# Nanobody variants against a Phlebotomus odorant binding protein

Target, an odorant binding protein from Phlebotomus: MSKAVEKGVTYEQFLQNAKSLRKTCQPKHKVSDELADQLGKKNFPEDKNLKCYVKCFLEMAQTMKRGKINVEAAIRQIDILVPEHLRNDYKATVQACKDSFKGIKDNCEASYIFLKCSAEQNPSYEFP

Starting nanobody, numbered sequentially along the chain: QVQLQESGGGLVQAGGSLRLSCKASGISFDDYIVTWYRQAPGKERELVALIFGVVFIYTVDSVKGRFTISRDNVQNTVYLEMNNLKPEDTAVYYCNADNIFEGLDYWGQGTQVTVSS

Folding the sequences together gives this model.
């Protein structure tokens, strides 16, 4: 059964939800605004708190959990949570990056590697 | 056995209000994206609102400010509060629960909402 919707979430709603995730996760992991802003600039500094901030972000977005992605479910959810004009880029990114963290046992590190891969692969990448 | 049971639909005059409920048995909504969809006769099903986790609520622009989605974890129930209803809101409203990690997807039978002029 397809869950794709004709219009879906707007780009503004998509961005506002990402900002809400940052507002929730950033203070929890003691990440400064300057450090968190690096992710939107496609910079991935080696910082333990930032990596666990990314884990918090992706888990609350239900993209990853315990260092895992269910690709089929993720593809289905892109049809719900991602604006229609971005869906192909996000789906291709999940396929390209699904194995980027293979063998990584630390879940913060796994999440960070996936996001870094996504920044490299997704032409529509944005991160607040 | 998993069941989603919608209730609270009915006939209402324009400007009125309804509260839809989706009660789950056999699952806990905590692990699910719960979405309200609607489908008017002859039209494609469309997303109305969804809730997942504690912080995520999405509502489509056409109902923003009028419809509110919420969850009661004690009752294992998701609500759609519909205010200032318009004839355009007339549809069958469906509850969907989707677990992104298990590939599990459940649907209720739907509840009719009819808004008269």
């Amino acid at each position: 059964m397809s869950k794709a919707v004709e219009k879906g979430v707007t780009y503004e709603q998509f961005l506002q939800n990402a900002k809400s995730l940052r507002k929730t996760c950033q203070p929890k992991h003691k990440v400064s605004d300057e450090l968190a802003d690096q992710l939107g600039k496609k910079n991935f500094p080696e910082d333990k708190n930032l990596k666990c901030y990314v884990k918090c972000f992706l888990e609350m977005a239900q993209t990853m959990k315990r260092g895992k992605i269910n690709v089929e479910a993720a593809i289905r959810q892109i049809d719900i949570l991602v604006p229609e004009h971005l869906r192909n880029d996000y789906k291709a990114t999940v396929q390209a990056c699904k194995d980027s963290f293979k063998g990584i046992k630390d879940n913060c590190e796994a999440s960070y590697i996936f996001l870094k891969c996504s920044a490299e692969q997704n032409p529509s990448y944005e991160f607040p | 056995q998993v069941q989603l049971q919608e209730s609270g639909g009915g006939l209402v005059q324009a400007g009125g209000s309804l509260r839809l409920s989706c009660k789950a048995s056999g699952i806990s909504f905590d692990d699910y994206i719960v979405t309200w969809y609607r489908q008017a006769p002859g039209k494609e099903r469309e997303l109305v609102a969804l809730i997942f986790g504690v912080v995520f609520i999405y509502t489509v622009d056409s109902v923003k400010g009028r419809f509110t989605i919420s969850r009661d974890n004690v009752q294992n129930t998701v609500y759609l509060e519909m205010n200032n209803l318009k004839p355009e809101d007339t549809a069958v409203y469906y509850c969907n629960a989707d677990n992104i990690f298990e590939g599990l997807d459940y649907w209720g039978q739907g509840t009719q909402v009819t808004v008269s002029s």

All structures and binding outcomes here are predictions from modeled complexes, not measurements.

## 1. I33Q

Binder Ile33, in CDR1, becomes a polar glutamine. The starting design, our first reference, has no reliable placement on the target, so Ile33 has no known partners. In this model, I33Q appears to leave the binder no better or worse at binding the target. The variant also fails to settle into a dependable pose, and the change is dropped.

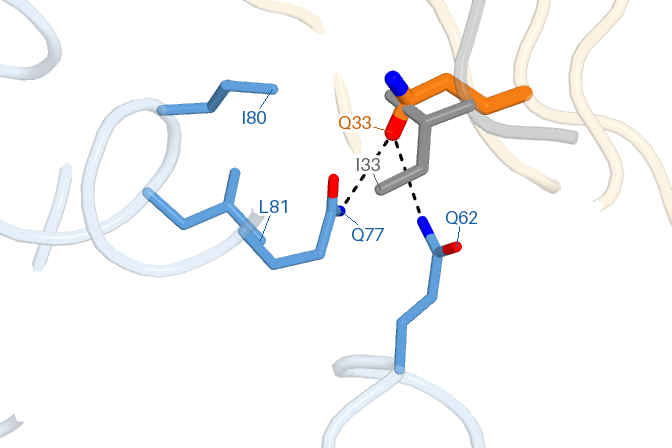
I33Q near target Gln62, Gln77, Ile80 and Leu81, with the old side chain in gray, the new one in orange and target residues in blue. The close-ups each come from a single predicted structure, whose polar contacts are dashed; the description keeps to bonds found in a majority of the models.

## 2. I100F/D105E

In CDR3, binder Ile100 becomes aromatic and Asp105 grows by one carbon. Neither has assignable contacts in the reference. With I100F/D105E, the binder may well bind the target more avidly, as modeled, and this becomes the reference.

Phe100 lies against target Ala73, Arg76, Gln77 and Ile80, while Glu105 forms a salt bridge with target Lys3. A broad ring on this helical surface is a plausible anchor, though the two contributions cannot be separated.

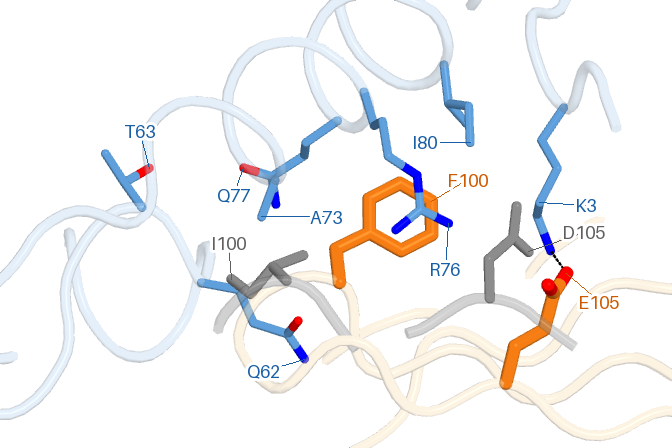
I100F/D105E with target Lys3, Ala73, Arg76, Gln77 and Ile80.

## 3. Y58I/F101W

Binder Tyr58, in CDR2, touches target Val9 and Gln13 and hydrogen-bonds to the Gly8 backbone. Phe101, in CDR3, rests on target Met64, Lys65, Lys68, Ile69 and Asn70, with a backbone hydrogen bond to Asn70. Swapping in Y58I/F101W is predicted to leave an about equally good binder.

Ile58 gives up the hydrogen bond but adds target Asn17, and Trp101 reproduces the old contacts. Gains and losses may simply balance. The reference stands.

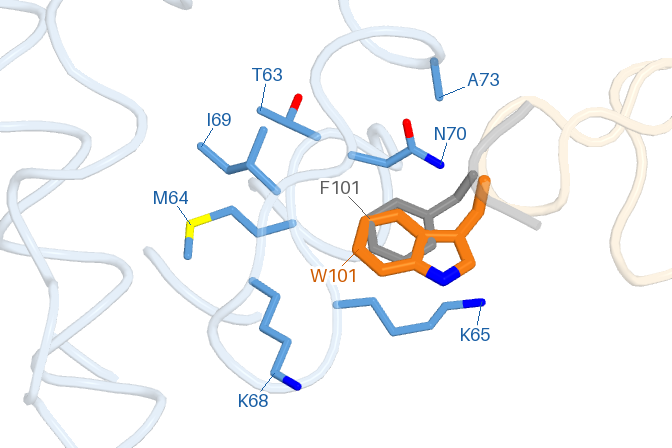
F101W beside target Met64, Lys65, Lys68, Ile69 and Asn70.

## 4. F101W

Binder Phe101, lying along the target loop from Met64 to Asn70, now becomes tryptophan on its own. The F101W variant's computed grip on the target is no tighter or looser than before.

Trp101 keeps most contacts but leaves Met64, and binder Asp31 loses its backbone hydrogen bond to target Gln62. The larger ring seems to find nothing extra to cover, so Phe101 stays.

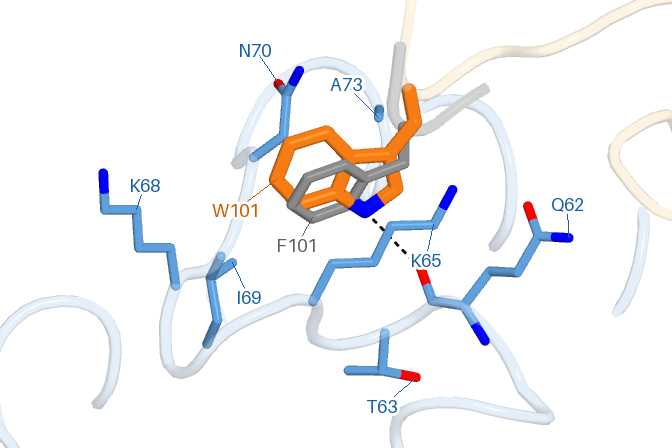
F101W with target Lys65, Lys68, Ile69 and Asn70.

## 5. I33L/G53N

Binder Ile33 only grazes target Gln62 and Leu81, and Gly53, in CDR2, has no consistent partner. Introduced into the binder, I33L/G53N gives a predicted affinity that is improved, and both changes are carried forward.

Leu33 meets target Ile80, while Asn53 hydrogen-bonds to target Asn17 and touches Leu21. Binder Phe100 gains a backbone hydrogen bond to target Gln62, although Phe101 draws away from target Lys68, Ile69 and Asn70. Two underused positions now take part, and either could account for the gain.

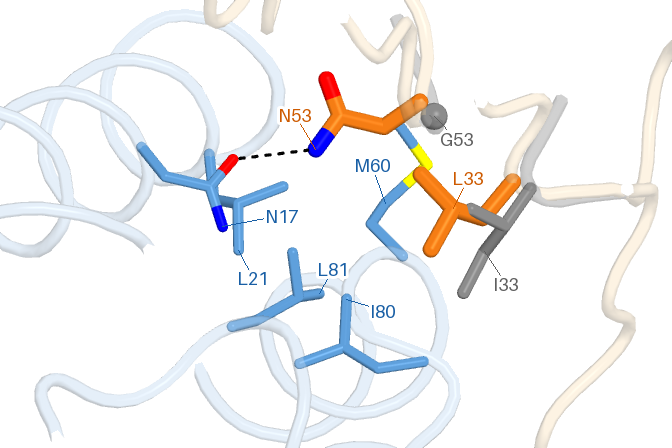
I33L/G53N with target Asn17, Leu21, Ile80 and Leu81.

## 6. E102D

Binder Glu102, in CDR3, forms a salt bridge with target Arg66, and aspartate keeps that charge on a shorter arm. In this model, E102D appears to leave the binder worse at binding the target.

Asp102 pairs with target Lys65 instead. In this pose, the longer reach to arginine may offer the better pairing. Glu102 is retained.

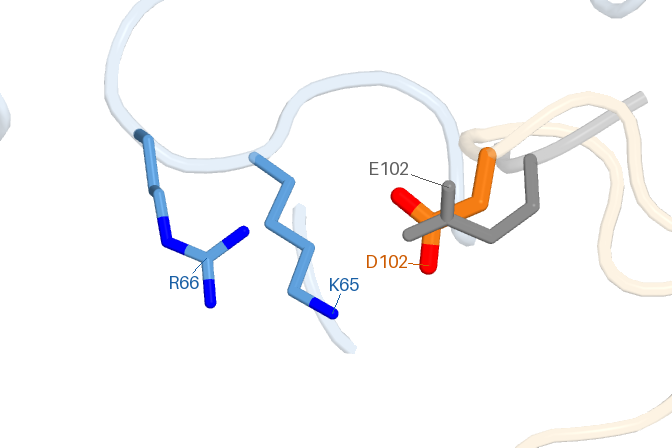
E102D with target Lys65 and Arg66.

## 7. F56L/F100K

Binder Phe56, in CDR2, touches target Gln13 and Asn17, while Phe100 covers target Gln62, Arg76, Gln77 and Ile80. With F56L/F100K, the binder is expected to bind the target far less avidly.

The pose shifts. Leu56 touches target Asn17 and Leu21, and Lys100 contacts only Ala73 and Arg76, bringing two positive charges together. Repulsion and the missing ring at position 100 are likely causes, but Leu56 may contribute. Neither is kept.

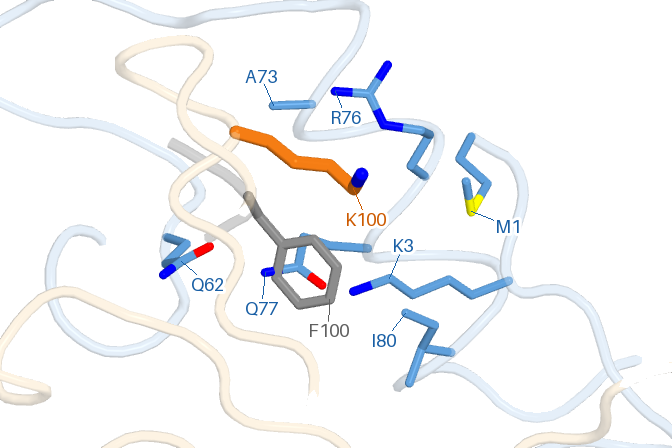
F100K among target Gln62, Ala73, Arg76, Gln77 and Ile80.

## 8. E105H

Binder Glu105, salt-bridged to target Lys3, becomes a largely neutral histidine. Swapping in E105H is predicted to make a stronger binder, which becomes the reference.

The pose shifts, with His105 against target Arg76 and binder Phe56 reaching target Leu21. Binder Glu44 no longer sits near the like-charged target Glu6, although Asn53 loses its hydrogen bond to target Asn17. The Lys3 bridge is apparently dispensable, and the benefit may come from the whole binder resettling as much as from the histidine contact.

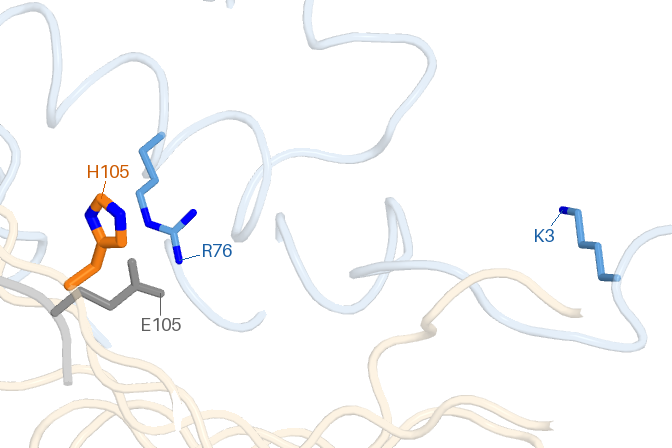
E105H with target Lys3 and Arg76.

## 9. F52M/V54N

In CDR2, binder Phe52 touches target Ala61, Gln62 and Leu81, while Val54 has no lasting contact. The F52M/V54N variant's modeled grip on the target is tighter than before, and it becomes the reference.

Met52 keeps Ala61 and Gln62 but releases Leu81, and Asn54 remains unengaged. Framework Leu47 of the binder picks up target Gly8, while binder Asn96 loses a hydrogen bond to target Arg76. These contacts do not clearly explain the gain.

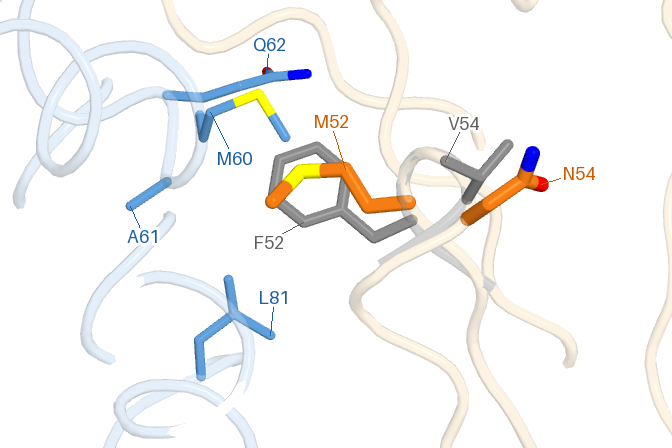
F52M/V54N near target Met60, Ala61, Gln62 and Leu81.

## 10. D98Y/F100Y

In CDR3, binder Asp98 forms a salt bridge with target Arg76, and Phe100 sits among target Gln62, Ala73, Arg76, Gln77 and Ile80. Introduced into the binder, D98Y/F100Y gives a predicted affinity that is severely compromised.

Tyr98 makes only glancing contacts. Tyr100 moves off Arg76, Gln77 and Ile80 and hydrogen-bonds to the backbone of target Thr63 and Asn70. Those bonds apparently cannot repay the lost salt bridge and displaced ring. The reference is unchanged.

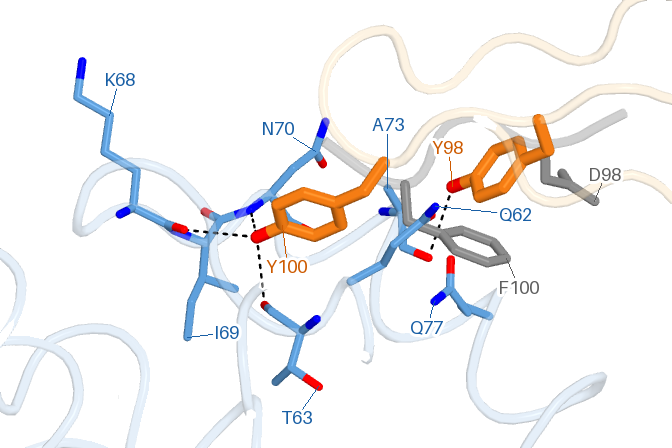
D98Y/F100Y with target Gln62, Thr63, Asn70, Ala73 and Gln77.

## 11. Y58I/E102D

Binder Tyr58 touches target Val9 and Gln13, and Glu102 now merely brushes target Asn70. In this model, Y58I/E102D appears to leave binding about where it was, and neither change is adopted.

Ile58 keeps both partners and adds target Asn17, while Asp102 stays peripheral. Unlike in variant 6, there is no Arg66 bridge to lose, which may explain why the shorter acid is tolerated, although Ile58 could be masking a cost.

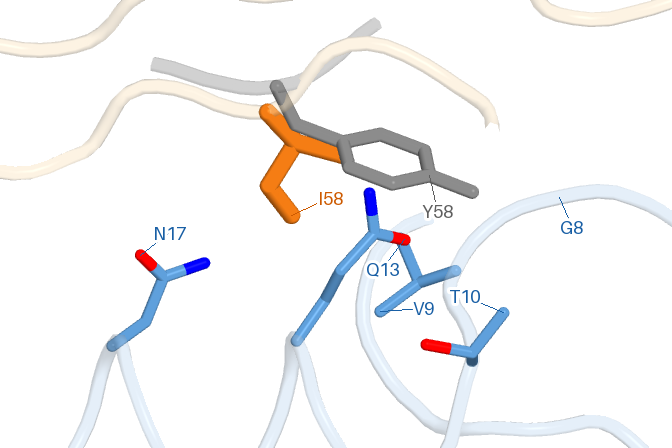
Y58I with target Val9, Gln13 and Asn17.

## 12. F56N/N99R

Binder Phe56 now spans target Asn17, Leu21, Ala61 and Leu81, whereas Asn99, in CDR3, hardly reaches target Gln62. With F56N/N99R, the binder is expected to bind the target much less avidly, and both are discarded.

Asn56 retains only Asn17, abandoning three nonpolar partners, and Arg99 lands near the positive charge of target Lys65. Lost hydrophobic contact and charge repulsion could each be responsible.

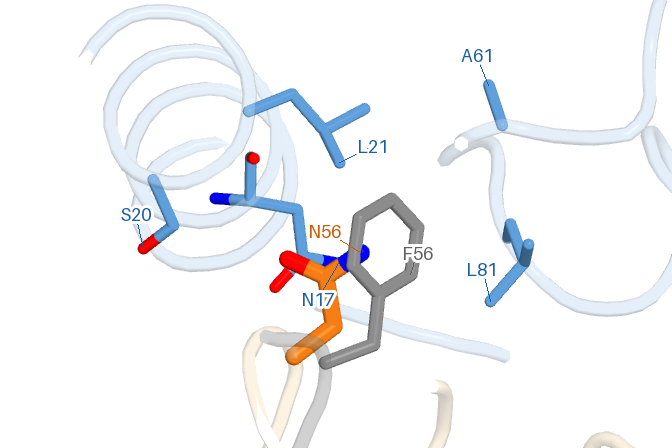
F56N with target Asn17, Leu21, Ala61 and Leu81.

## 13. F100L/F101E

Binder Phe100 occupies the surface from target Gln62 across to Ile80, and Phe101 rests on target Gln62, Met64 and Lys65. Swapping in F100L/F101E is predicted to leave a far weaker binder.

Leu100 slides toward target Thr63, Met64 and Ala74, leaving Arg76, Gln77 and Ile80. Glu101 forms a salt bridge with target Arg66 but loses Gln62 and Met64. A smaller hydrophobe and a new ion pair seem a poor trade for two rings, so both phenylalanines stay.

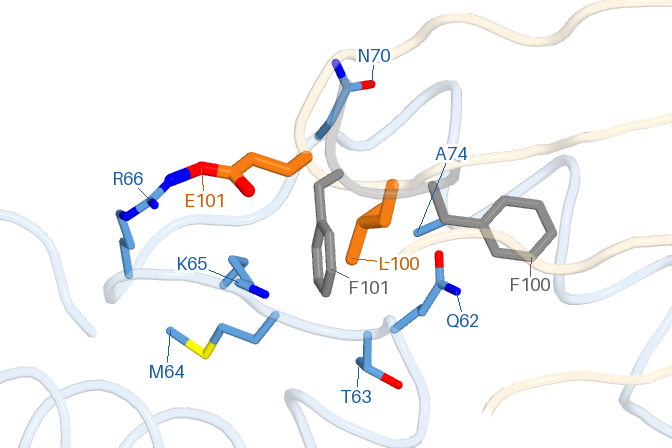
F100L/F101E with target Gln62, Thr63, Met64, Lys65, Arg66 and Ala74.

## 14. V55Y

Binder Val55, in CDR2, touches target Ser20 and Leu21. The V55Y variant's predicted grip on the target is about the same as before.

Tyr55 reaches target Thr24 and Met60 instead, seemingly exchanging one patch for another of similar value. Binder Glu102 regains its bridge to target Arg66, with no net benefit. Val55 remains.

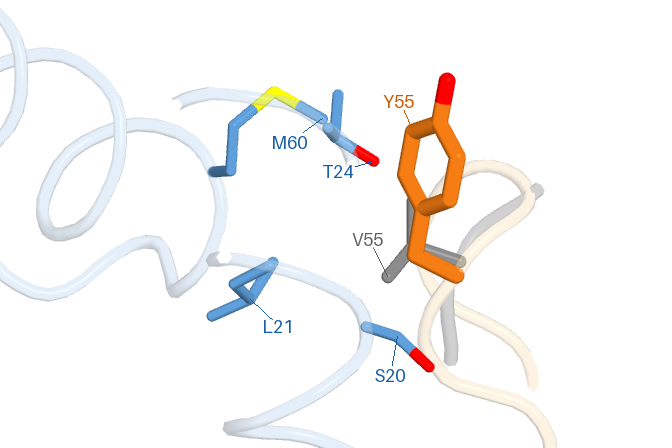
V55Y with target Ser20, Leu21, Thr24 and Met60.

## 15. L33S

Binder Leu33, which lies against target Ile80 and Leu81, becomes a small, polar serine. Introduced into the binder, L33S gives a computed affinity that is compromised, so leucine is kept.

Ser33 only skims target Gln62, and binder Asp31 and Phe100 both lose their backbone hydrogen bonds to that residue. Leucine probably supplies hydrophobic contact while also steadying the neighboring loops.

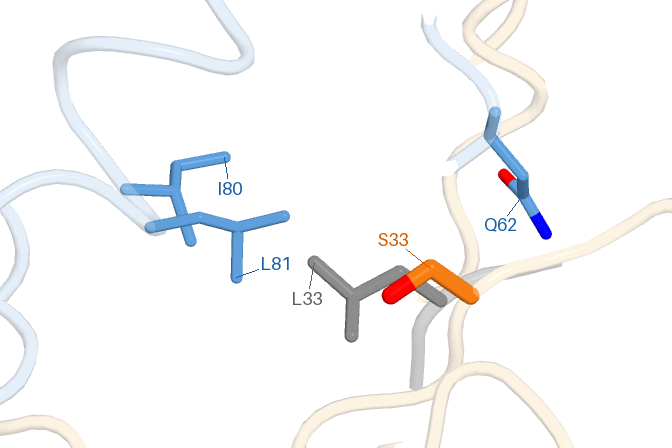
L33S with target Gln62, Ile80 and Leu81.

## 16. Y58M/F100Y

Binder Tyr58 contacts target Val9 and Gln13, and Phe100 contacts target Gln62, Ala73, Arg76, Gln77 and Ile80. In this model, Y58M/F100Y appears to leave the binder worse at binding the target, and the reference holds.

Met58 keeps both partners. Tyr100 hydrogen-bonds to the Gln62 backbone but again leaves Arg76 and Ile80. As in variant 10, the hydroxyl may draw the ring toward the target loop, although neither variant tests Tyr100 alone.

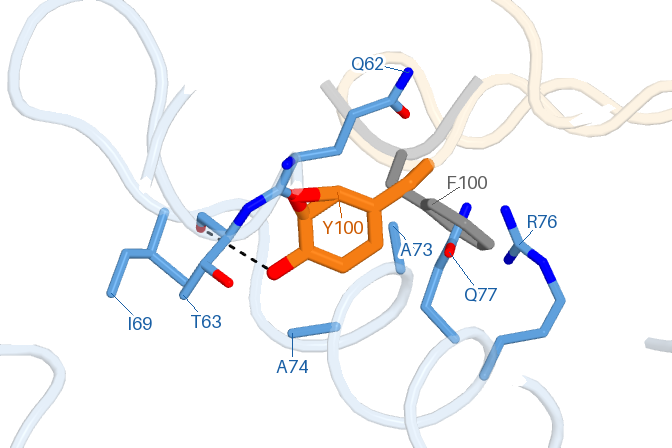
F100Y with target Gln62, Thr63, Ala73, Arg76 and Gln77.

## 17. N96W

Binder Asn96, at the base of CDR3, makes no persistent target contact. With N96W, the binder may well bind the target less avidly, by prediction, and the change is set aside.

Trp96 scarcely reaches target Ile80, and binder Phe100 loses its backbone hydrogen bond to target Gln62. The bulky ring may disturb CDR3 while adding little interface.

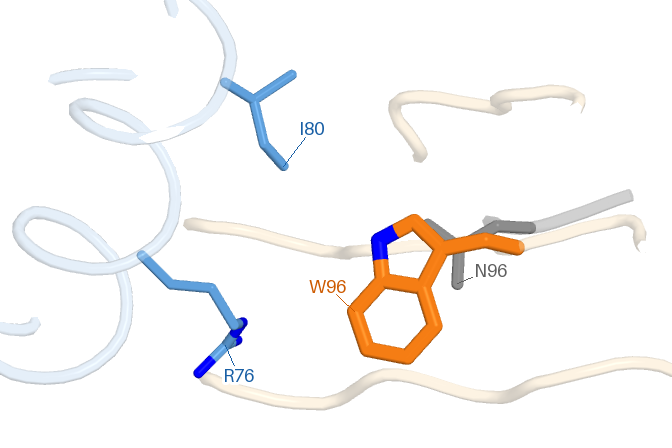
N96W near target Arg76 and Ile80.

## 18. Y58A/G103I

Binder Tyr58 sits against target Val9 and Gln13, and Gly103, in CDR3, lightly touches target Asn70 and Ala73. Swapping in Y58A/G103I is predicted to leave a weaker binder, so neither is kept.

Ala58 reaches the same partners with much less surface. Ile103 meets Asn70, while binder Phe100 loses target Ala73. Either the smaller side chain at 58 or a less flexible CDR3 could explain the decline.

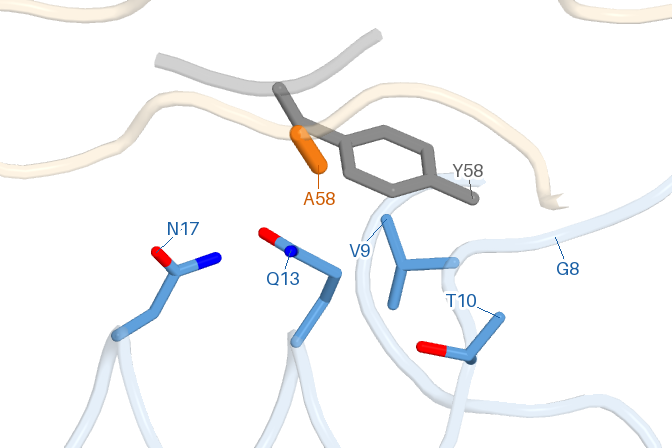
Y58A with target Val9, Gln13 and Asn17.

## The final design and what the target favors

The best design is variant 9, carrying I33L/F52M/G53N/V54N/I100F/D105H. It is predicted to bind far better than the start, with a confidently modeled interface.

Final sequence: QVQLQESGGGLVQAGGSLRLSCKASGISFDDYLVTWYRQAPGKERELVALIMNNVFIYTVDSVKGRFTISRDNVQNTVYLEMNNLKPEDTAVYYCNADNFFEGLHYWGQGTQVTVSS

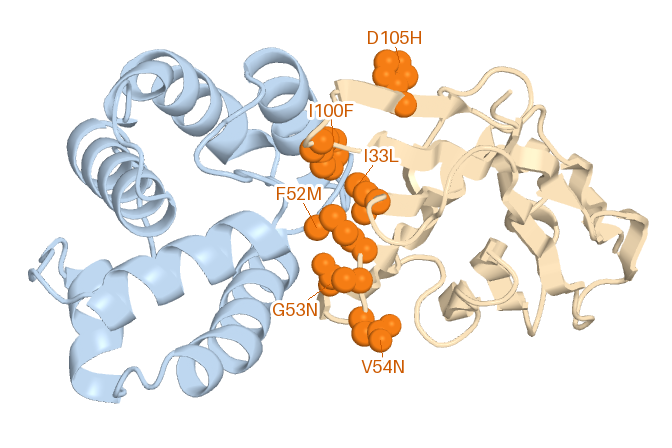
The final complex, with the target in pale blue, the binder in pale orange and side chains that differ from the start as orange spheres.

The predictions favor phenylalanine at binder position 100, spread over target Ala73, Arg76, Gln77 and Ile80, with its backbone bonded to Gln62. Every variant replacing it fares worse, though each carries a second change. Nearby, target Arg76 is met by the acid of Asp98 and the ring of His105, and an aromatic at 101 covers target Gln62, Met64 and Lys65.

Hydrophobic side chains suit the rest of the core. Binder Leu33 covers target Ile80 and Leu81, Leu50 joins it at Leu81, and Phe56 links target Leu21, Ala61 and Leu81. Flexible Met52 lies against target Ala61 and Gln62, and polar Asn53 bonds to the target's Met60 backbone. The edges look more permissive, accepting valine or tyrosine at 55 and, in paired changes, isoleucine for Tyr58.

The predictions argue against small polar residues at 33 and great bulk at 96. Less directly, they disfavor a polar residue at 56, loss of the acid at 98, and positive charges at 99 or 100, near target Lys65 and Arg76. Above all, they discourage trading the central nonpolar contacts for extra hydrogen bonds or salt bridges.